# Side chains at the interface of a minibinder and a UPF0342 protein

The target was the UPF0342 protein EDD71_105161, from Clostridiaceae.

Target sequence: MSVYDKAHELARALKVAPEVVEYKRALDKIKANEKNKKMVDDFRNKQIEMYKLKMEGKEPSKEQMDAINNLMGIISLNSDIREFLGAEMRFSRLWEDIMKILGDAVDIDLDFGQNK

Starting minibinder: MKKKEKKKKLKKELKEFMEFIERLKEEIKNTDDPEEKRQLKNLGFAKGQYYKSKVKSISGSNDEEVKAARFFIKALVFSLFLQ

Folding the sequences together gives this model.
Amino acid sequence: MSVYDKAHELARALKVAPEVVEYKRALDKIKANEKNKKMVDDFRNKQIEMYKLKMEGKEPSKEQMDAINNLMGIISLNSDIREFLGAEMRFSRLWEDIMKILGDAVDIDLDFGQNK
Amino acid sequence: MKKKEKKKKLKKELKEFMEFIERLKEEIKNTDDPEEKRQLKNLGFAKGQYYKSKVKSISGSNDEEVKAARFFIKALVFSLFLQ
Repeated sequence: MSVYDKAHELARALKVAPEVVEYKRALDKIKANEKNKKMVDDFRNKQIEMYKLKMEGKEPSKEQMDAINNLMGIISLNSDIREFLGAEMRFSRLWEDIMKILGDAVDIDLDFGQNK
Repeated sequence: MKKKEKKKKLKKELKEFMEFIERLKEEIKNTDDPEEKRQLKNLGFAKGQYYKSKVKSISGSNDEEVKAARFFIKALVFSLFLQ
């Protein structure tokens, strides 16, 4: 059986994997609720902003800290957002495991297409 | 490589990826074709795996800095799927 046949088998397994199905369902549910989508978007953007400050050696302002803490509080009470974040974590873990398996098998530097 | 140089290289890689994701989000926003959107998101996902490997290869960093960098890369990648 060829490498391509095995890749198609993996793809079929992924389509029905609980981690994938649950993540896609939870994602669609978030996107269908504009209020929840906006809250998740805002939370994600604040996480990114906080890390950008850390990279620059800066501290977040009181206003920035208050905003993310308030949003975390609101999110913690929203079961749909909690479900989505949990599903995302489980999907991310599955994907990382698969990538490690494939990477270990290939064991080469795939960077040559990026250096120009 | 000195600790300061490794930290500077790590910051450079993260900035490059962050800028790539920002450009990709703009392209996704301006694309109407669902298949093109899907391909753009897949590209972001693939590039994310590449950058996670790059930051891991910066040896001599403490585990916490590399761990935080990989988490940040993950957050950027997954922000694409809200698009």

The structures and outcomes that follow are all computed predictions, and none was tested in an experiment.

## The face around target Phe91 and Trp95

Let's begin in the binder's second helix, with the replacement F45Y. Predicted affinity decreased sharply. Binder Phe45 had rested against target Phe91 and Trp95, and with tyrosine there, the complex could no longer be modelled with confidence. Tyrosine adds only a hydroxyl, but burying one without a hydrogen-bond partner is costly, which may have been the trouble on this aromatic surface. The starting design remained the baseline, the design on which the next variant was built and against which it was judged.

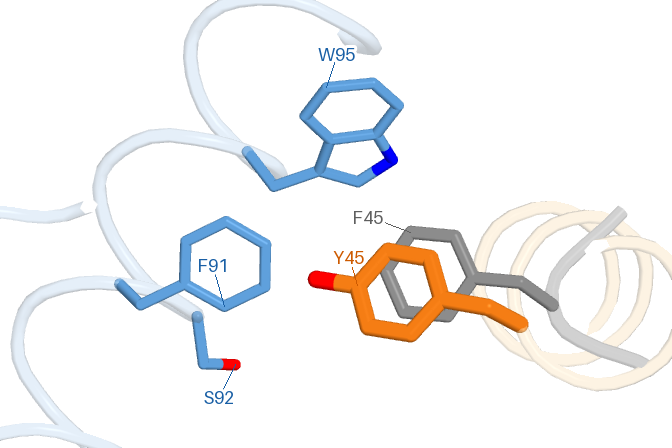
F45Y beside target Phe91, Ser92 and Trp95, with the old side chain in gray, the new one in orange and target residues in blue. Dashes in these pictures mark polar contacts in a single prediction; the text goes by what most predictions agree on, which may be fewer bonds.

## The helix bearing target Tyr51

The next variant carried A68L, in the binder's third helix. Predicted affinity increased, and this became the baseline. Binder Ala68 had touched target Tyr51, while leucine kept that contact and also reached target Lys54. A lysine has a long hydrocarbon stem beneath its charge, so both neighbors offered nonpolar surface. Covering it plausibly outweighed the contacts lost elsewhere, those of binder Phe72 with target Met55 and binder Ser79 with target Arg44.

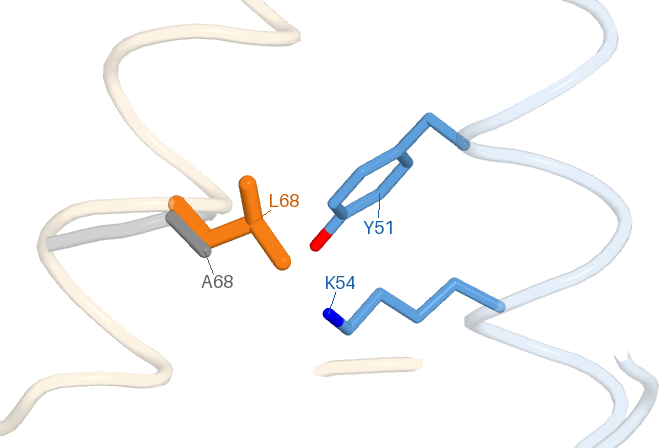
A68L with target Tyr51 and Lys54.

In the binder's first helix, E22Q left predicted affinity about the same and was not kept. Binder Glu22 had formed a salt bridge with target Lys52, whereas glutamine found no lasting partner. Perhaps the bridge was worth little, as is common near water, or perhaps new packing elsewhere, including binder Phe71 against target Tyr51, made up for it.

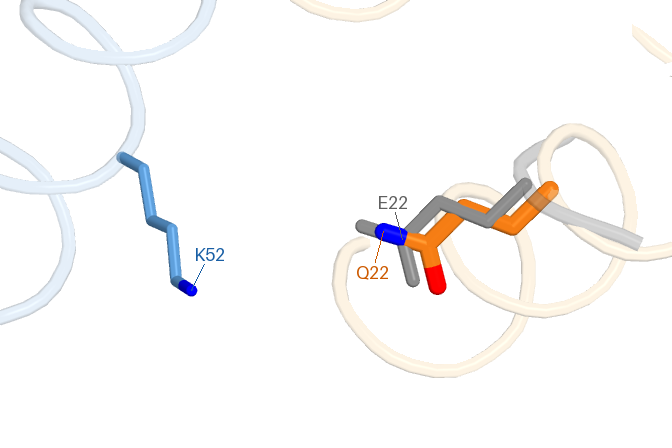
E22Q and target Lys52.

## The surface around target Tyr23 and Glu88

One variant combined K11I in the first helix with F71Y, F78A and L82N in the third. It was predicted to be severely damaging, and no reliable binding arrangement emerged. In the baseline, binder Lys11 had hydrogen-bonded to the backbone of target Met55, and binder Phe71 had grazed target Gln47. Binder Phe78 had nestled among target Tyr23, Glu88, Phe91 and Ser92, while binder Leu82 lay against target Val40 and Asp41. Stripping away so much nonpolar surface was a likely cause, though no single replacement could be blamed.

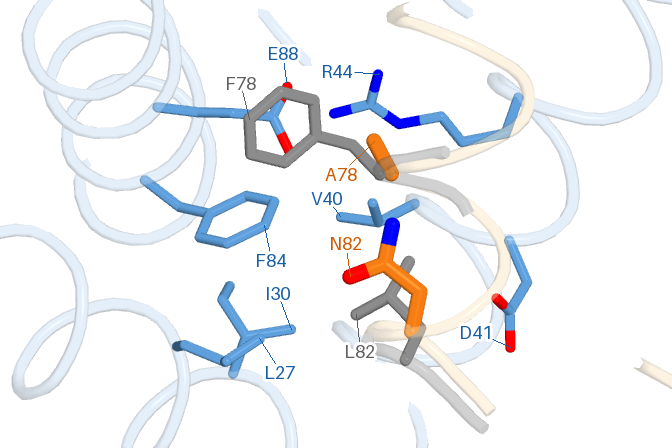
L82N and F78A, with the variant laid onto the earlier design's pose, near target Leu27, Val40, Asp41, Arg44 and Glu88.

Then came F78M on its own, and predicted affinity was lower. Of the ring's target partners, methionine held on to Glu88 alone, and binder Phe81 also lost target Leu27. Methionine is hydrophobic too, so this site seemed to ask for something more, probably a broad, flat ring able to meet target Tyr23 and Phe91 together.

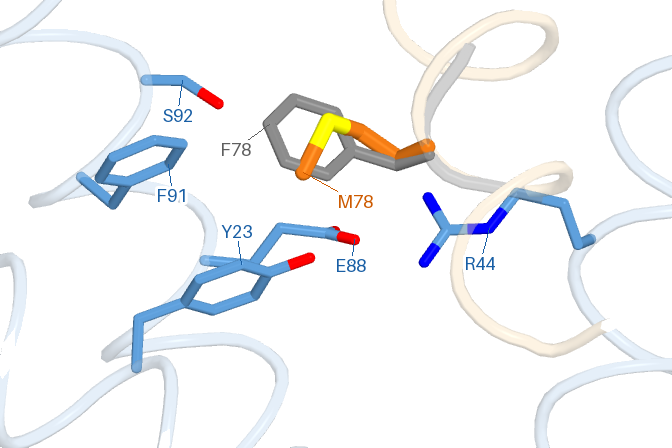
F78M among target Tyr23, Arg44, Glu88, Phe91 and Ser92.

Another variant brought together L68Q, K74E and F78I in the third helix and Q83Y at the binder's tail. The set was expected to hurt badly, and it gave no trustworthy pose to inspect. Binder Lys74 and Gln83 had only skimmed the target, whereas binder Leu68 and Phe78 had been well packed. That made the latter pair the likelier suspects, although their effects were not separated.

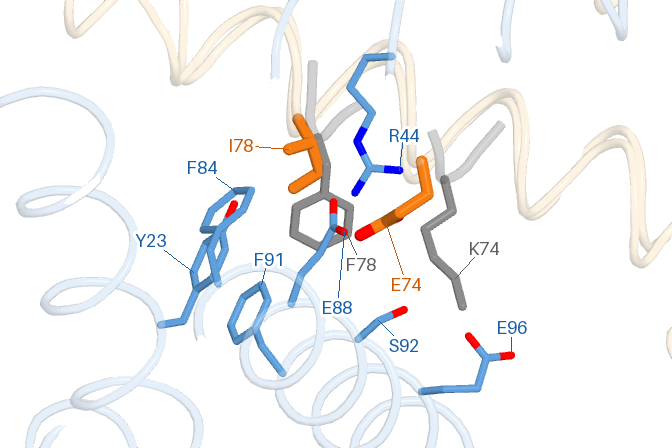
F78I and K74E near target Tyr23, Glu88, Phe91, Ser92 and Glu96.

What about a charge at binder position 78? With F78D, predicted affinity decreased steeply. Aspartate formed a salt bridge with target Arg44, but it gave up the aromatic contacts and sat close to the like charge of target Glu88. The binder shifted and picked up further salt bridges, which apparently could not stand in for the ring. The baseline kept Phe78.

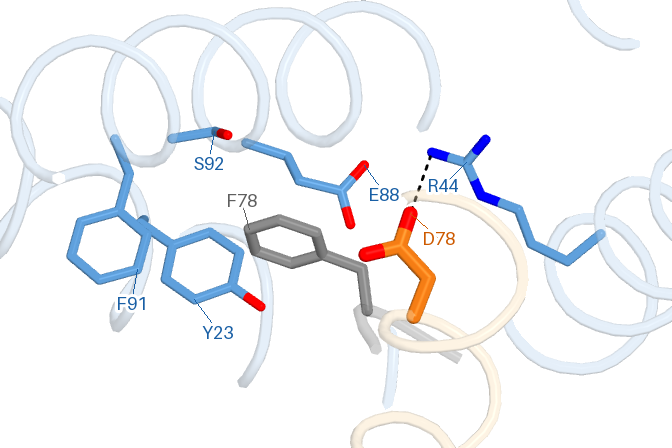
F78D with target Tyr23, Arg44, Glu88, Phe91 and Ser92.

## Target Glu96 and the loop around Phe112

Back in the second helix, K52D was predicted to be tolerated, with no real gain, and the baseline stood. Binder Lys52 had paired with target Glu96, and aspartate had no consistent contact. However, binder Arg70 took over the salt bridge to that glutamate, which may explain why reversing a charge mattered so little.

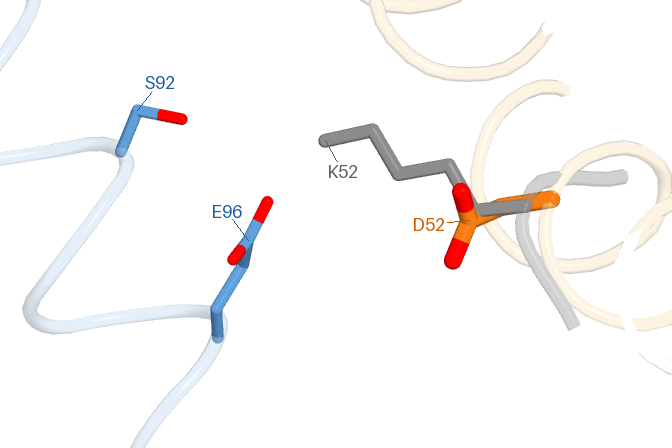
K52D beside target Ser92 and Glu96.

The next variant joined S57W in the second helix to L68M, R70E and F72W in the third. Its predicted affinity was lower. Where binder Ser57 had hardly reached the target, tryptophan lay against target Asp111 and Phe112. Meanwhile, binder Met68 only brushed target Lys54, binder Trp72 kept target Tyr51 but traded Ile48 for Gln47, and binder position 70 had no steady partner before or after. Poorer packing along the third helix may have outweighed the gain at the loop.

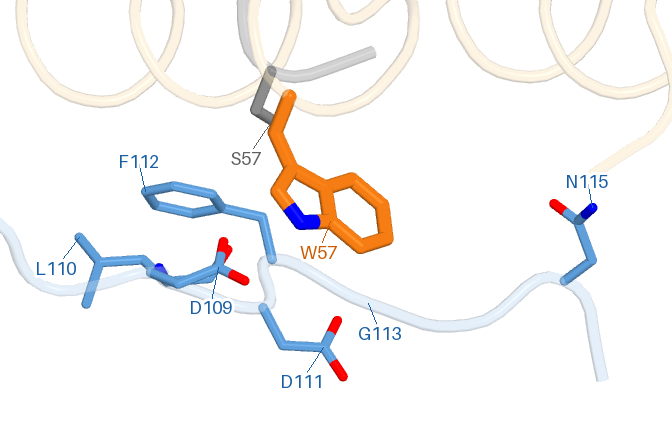
S57W near target Asp109, Leu110, Asp111, Phe112, Gly113 and Asn115.

## Target Tyr51, Lys54 and the interface rim

F71M, in the third helix, was predicted to be advantageous, and it joined Leu68 in the baseline. Binder Phe71 had made only glancing contact with target Gln47, while methionine settled against target Tyr51. Its flexible chain could presumably reach a surface that the rigid ring fitted less well. The effects spread, too: binder Phe72 regained target Met55, binder Lys54 met target Phe112 and binder Arg70 paired with target Glu96, while the first helix lost some packing. Notice that the same substitution had lowered predicted affinity at position 78, where the ring was already well seated.

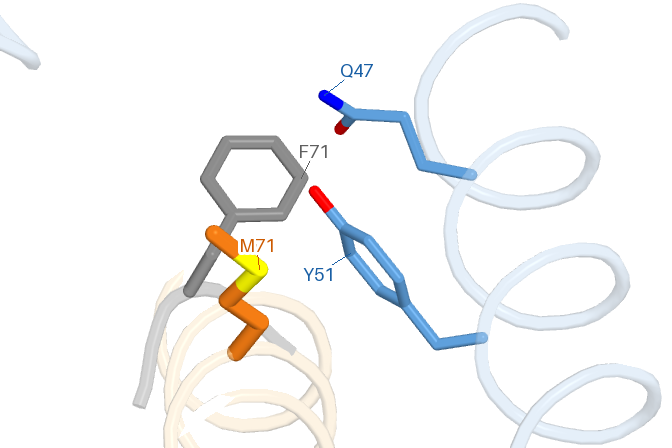
F71M with target Gln47 and Tyr51.

With K9R, in the first helix, predicted affinity was essentially unchanged, so the replacement was not carried forward. Binder Lys9 had leaned on target Gln114, and arginine made no persistent contact. This touch on the target's loop seemed to contribute little.

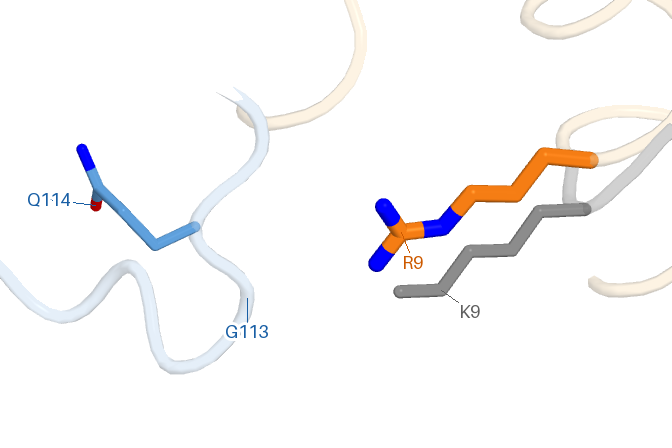
K9R near target Gly113 and Gln114.

Returning to the third helix, we come to L68E, for which predicted affinity decreased. Leucine had packed against target Lys54, and glutamate formed a salt bridge with that same residue. Elsewhere, binder Tyr50 and Lys54 lost target Phe112, and binder Ala75 lost target Ile48. Opposite charges look attractive on paper, but both must shed water to pair, and nonpolar packing appeared to be the better use of this position.

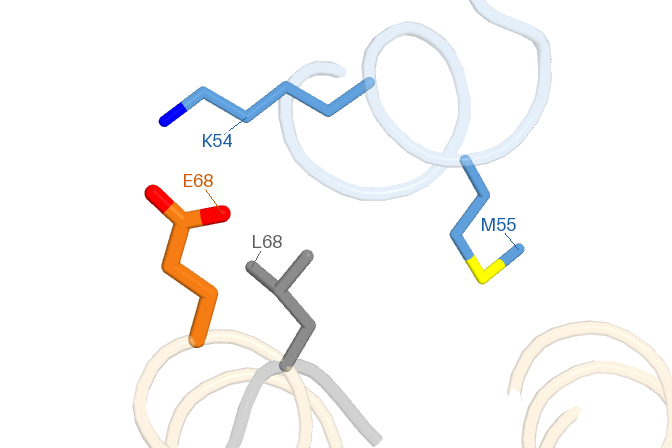
L68E beside target Lys54 and Met55.

S59G, in the loop after the binder's second helix, made no appreciable difference to predicted affinity. Neither serine nor glycine held a contact with the target, consistent with a position outside the interface. The baseline retained serine.

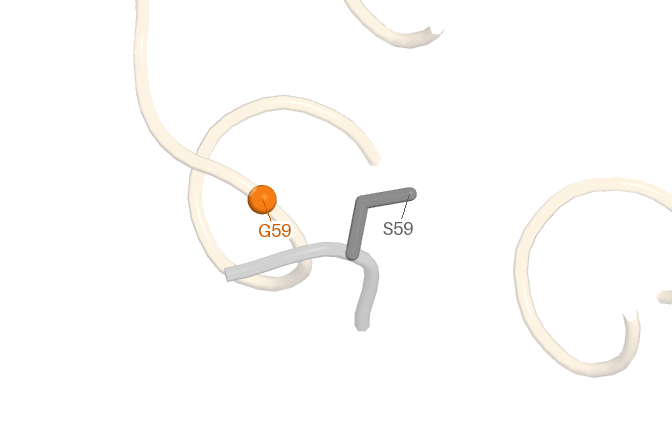
S59G, with no target residue close enough to be drawn.

## Target Trp95, Met99 and the neighboring helices

Next was Q49L, in the second helix, which was predicted to be highly damaging. Binder Gln49 had lightly touched target Trp95 and Met99, and leucine packed against target Glu96 and Met99. Locally, that looked like a closer fit. Farther away, though, binder Tyr50 and Lys54 came off target Phe112, and binder Leu68 came off target Lys54. A branched, nonpolar side chain beside a glutamate may have disturbed how the binder sat, but the contacts did not fully explain the size of the loss.

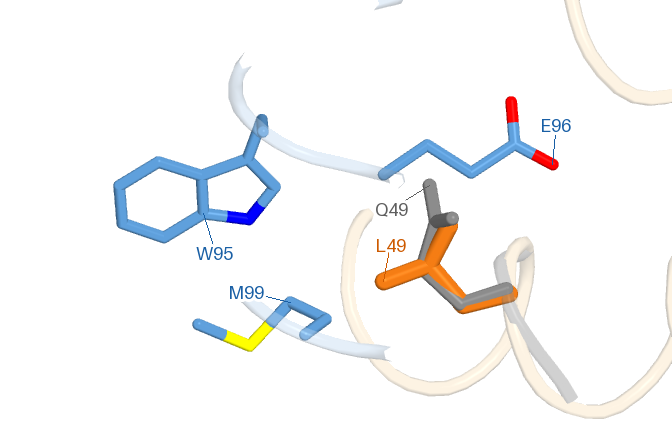
Q49L, with the old binder laid onto the new pose, near target Trp95, Glu96 and Met99.

A variant spanning all three helices combined K9N, K41D, F45M and F72I. Predicted affinity was higher, and all four replacements entered the baseline. Binder Asn9 kept only a faint contact with target Gln114. Binder Lys41 had been close to target Lys31, and aspartate removed that like-charge pairing without gaining a partner, although binder Lys37 now approached the same target lysine. Binder Met45 maintained the packing on target Trp95, and binder Ile72 kept target Tyr51 and Lys52 while letting go of Ile48 and Met55. Reduced repulsion or a better nonpolar fit could have been responsible, but no replacement was tested alone.

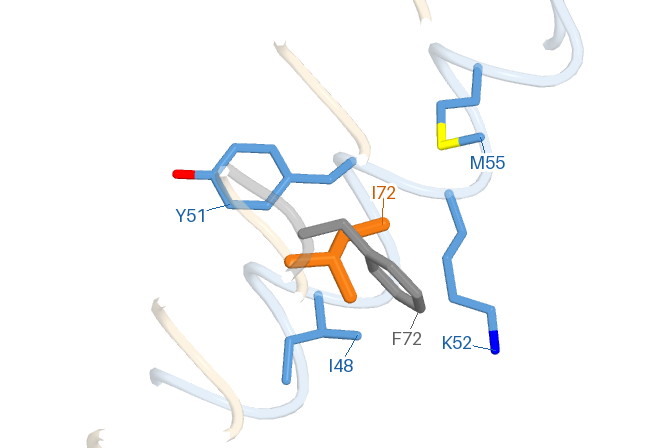
F72I among target Ile48, Tyr51, Lys52 and Met55.

## The edge around target Lys31 and Val40

K37G in the second helix then came with K74L, L76F and L82Q in the third, and predicted affinity was far lower. Glycine removed the like charge near target Lys31, binder Leu74 scarcely met the target, and binder Phe76 kept the leucine's contact with target Ile48. Binder Gln82 stayed against target Val40 and added hydrogen bonds to target Lys37, Asp41 and Arg44. Little here accounted for the result, beyond binder Lys54 losing target Phe112. Glycine may have weakened its helix, or the new hydrogen bonds may not have repaid the loss of a leucine.

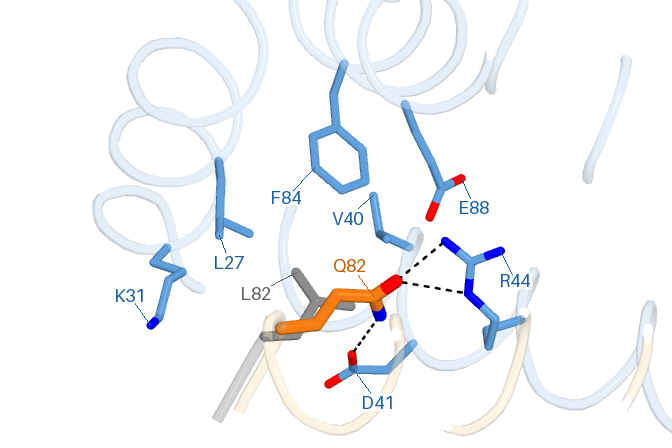
L82Q near target Leu27, Lys31, Val40, Asp41 and Arg44.

Another combination across those two helices, K37E, Q49L, M71I and F81N, was expected to hurt greatly. Binder Glu37 replaced a like charge but hardly reached target Lys31. Binder Leu49 and Ile71 preserved the contacts with target Met99 and Tyr51, respectively. Where binder Phe81 had packed against target Tyr23, asparagine hydrogen-bonded to it and touched target Leu27. Q49L was a reasonable suspect, given its earlier result alone, and once again binder Lys54 lost target Phe112. Still, the other replacements could have contributed.

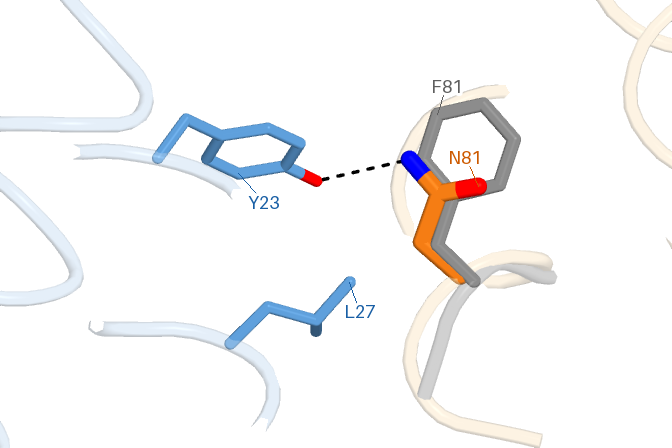
F81N with target Tyr23 and Leu27.

## From target Met99 to Phe112

The next variant carried Q49M and K54W in the second helix, L68E in the third and Q83G at the tail. Predicted affinity decreased by a wide margin. Binder Met49 spread beyond target Met99 onto Ser92, Trp95 and Glu96, and binder Trp54 stayed on target Phe112. Binder Glu68 formed its salt bridge with target Lys54 but lost target Met55, while binder Gly83 gave up a slight contact with target Lys31. The whole binder moved, and its Met71 parted from target Tyr51. Extra packing at position 49 may again have come at the expense of the overall fit, though L68E had also lowered predicted affinity by itself.

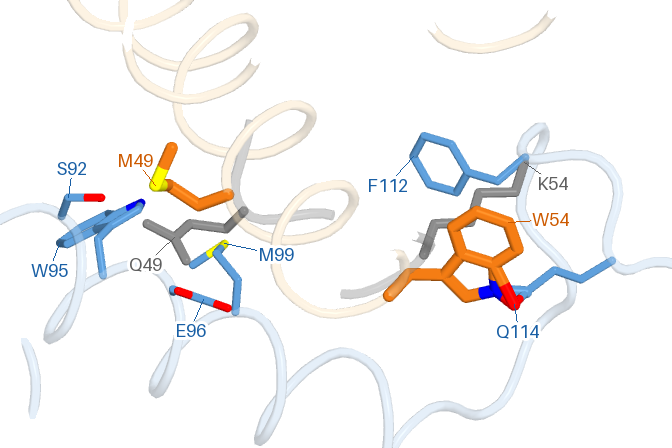
Q49M and K54W, with the old binder laid onto the new pose, near target Ser92, Trp95, Glu96, Met99, Phe112 and Gln114.

S53A, in the second helix, was predicted to be tolerated, with no clear benefit, and was not adopted. Alanine lay against target Phe112 just as serine had, suggesting that this contact did not depend on the hydroxyl.

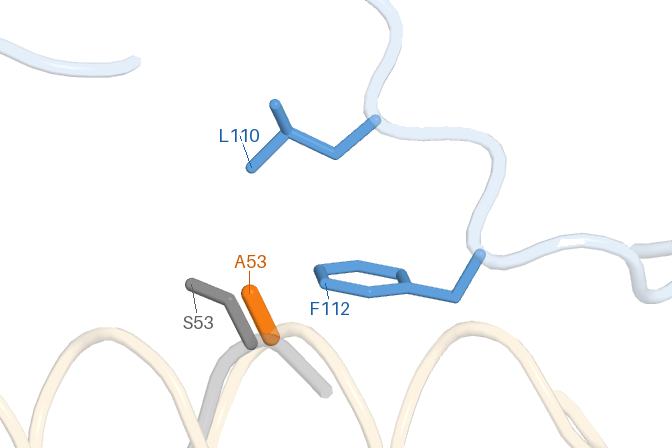
S53A beside target Leu110 and Phe112.

## The interface as a whole

The best design overall carried A68L, F71M and the group of K9N, K41D, F45M and F72I. Its predicted affinity was far higher than that of the starting design, and its interface was modelled with confidence.

Final minibinder: MKKKEKKKNLKKELKEFMEFIERLKEEIKNTDDPEEKRQLDNLGMAKGQYYKSKVKSISGSNDEEVKLARMIIKALVFSLFLQ

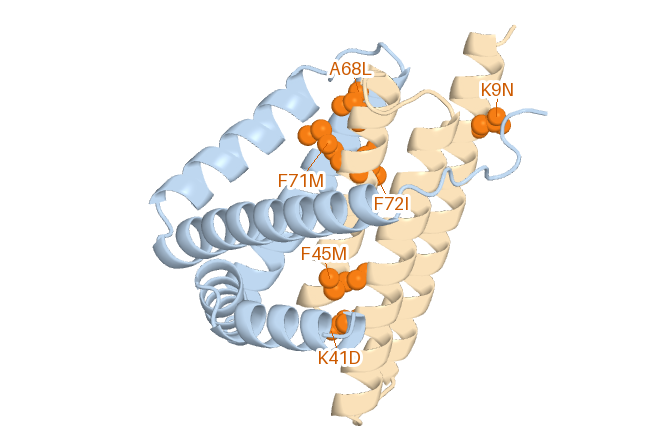
The whole final complex, with the target in pale blue, the binder in pale orange and side chains that differ from the start as orange spheres.

So what did this target want from a binder? The predictions favored largely nonpolar packing from the second and third helices. At binder position 78, they preferred phenylalanine, set among target Tyr23, Glu88, Phe91 and Ser92. Around target Tyr51, they favored leucine at binder position 68 and methionine at 71, each supported by a single replacement, while isoleucine at 72 was supported only as part of a group. Binder Ala75, Leu76, Phe81 and Leu82 completed that nonpolar face.

On the second helix, the favored design placed methionine at position 45 against target Trp95 and kept glutamine at 49 beside target Met99. Binder Tyr50, Ser53 and Lys54 gathered around target Phe112, with either serine or alanine acceptable at 53. Binder positions 9, 22, 52 and 59 were indifferent to the single replacements tried.

The predictions argued against tyrosine at binder position 45, leucine at 49, glutamate at 68 and giving up the ring at 78. More broadly, they favored keeping a well-seated hydrophobic side chain over trading it for a new salt bridge or hydrogen bond.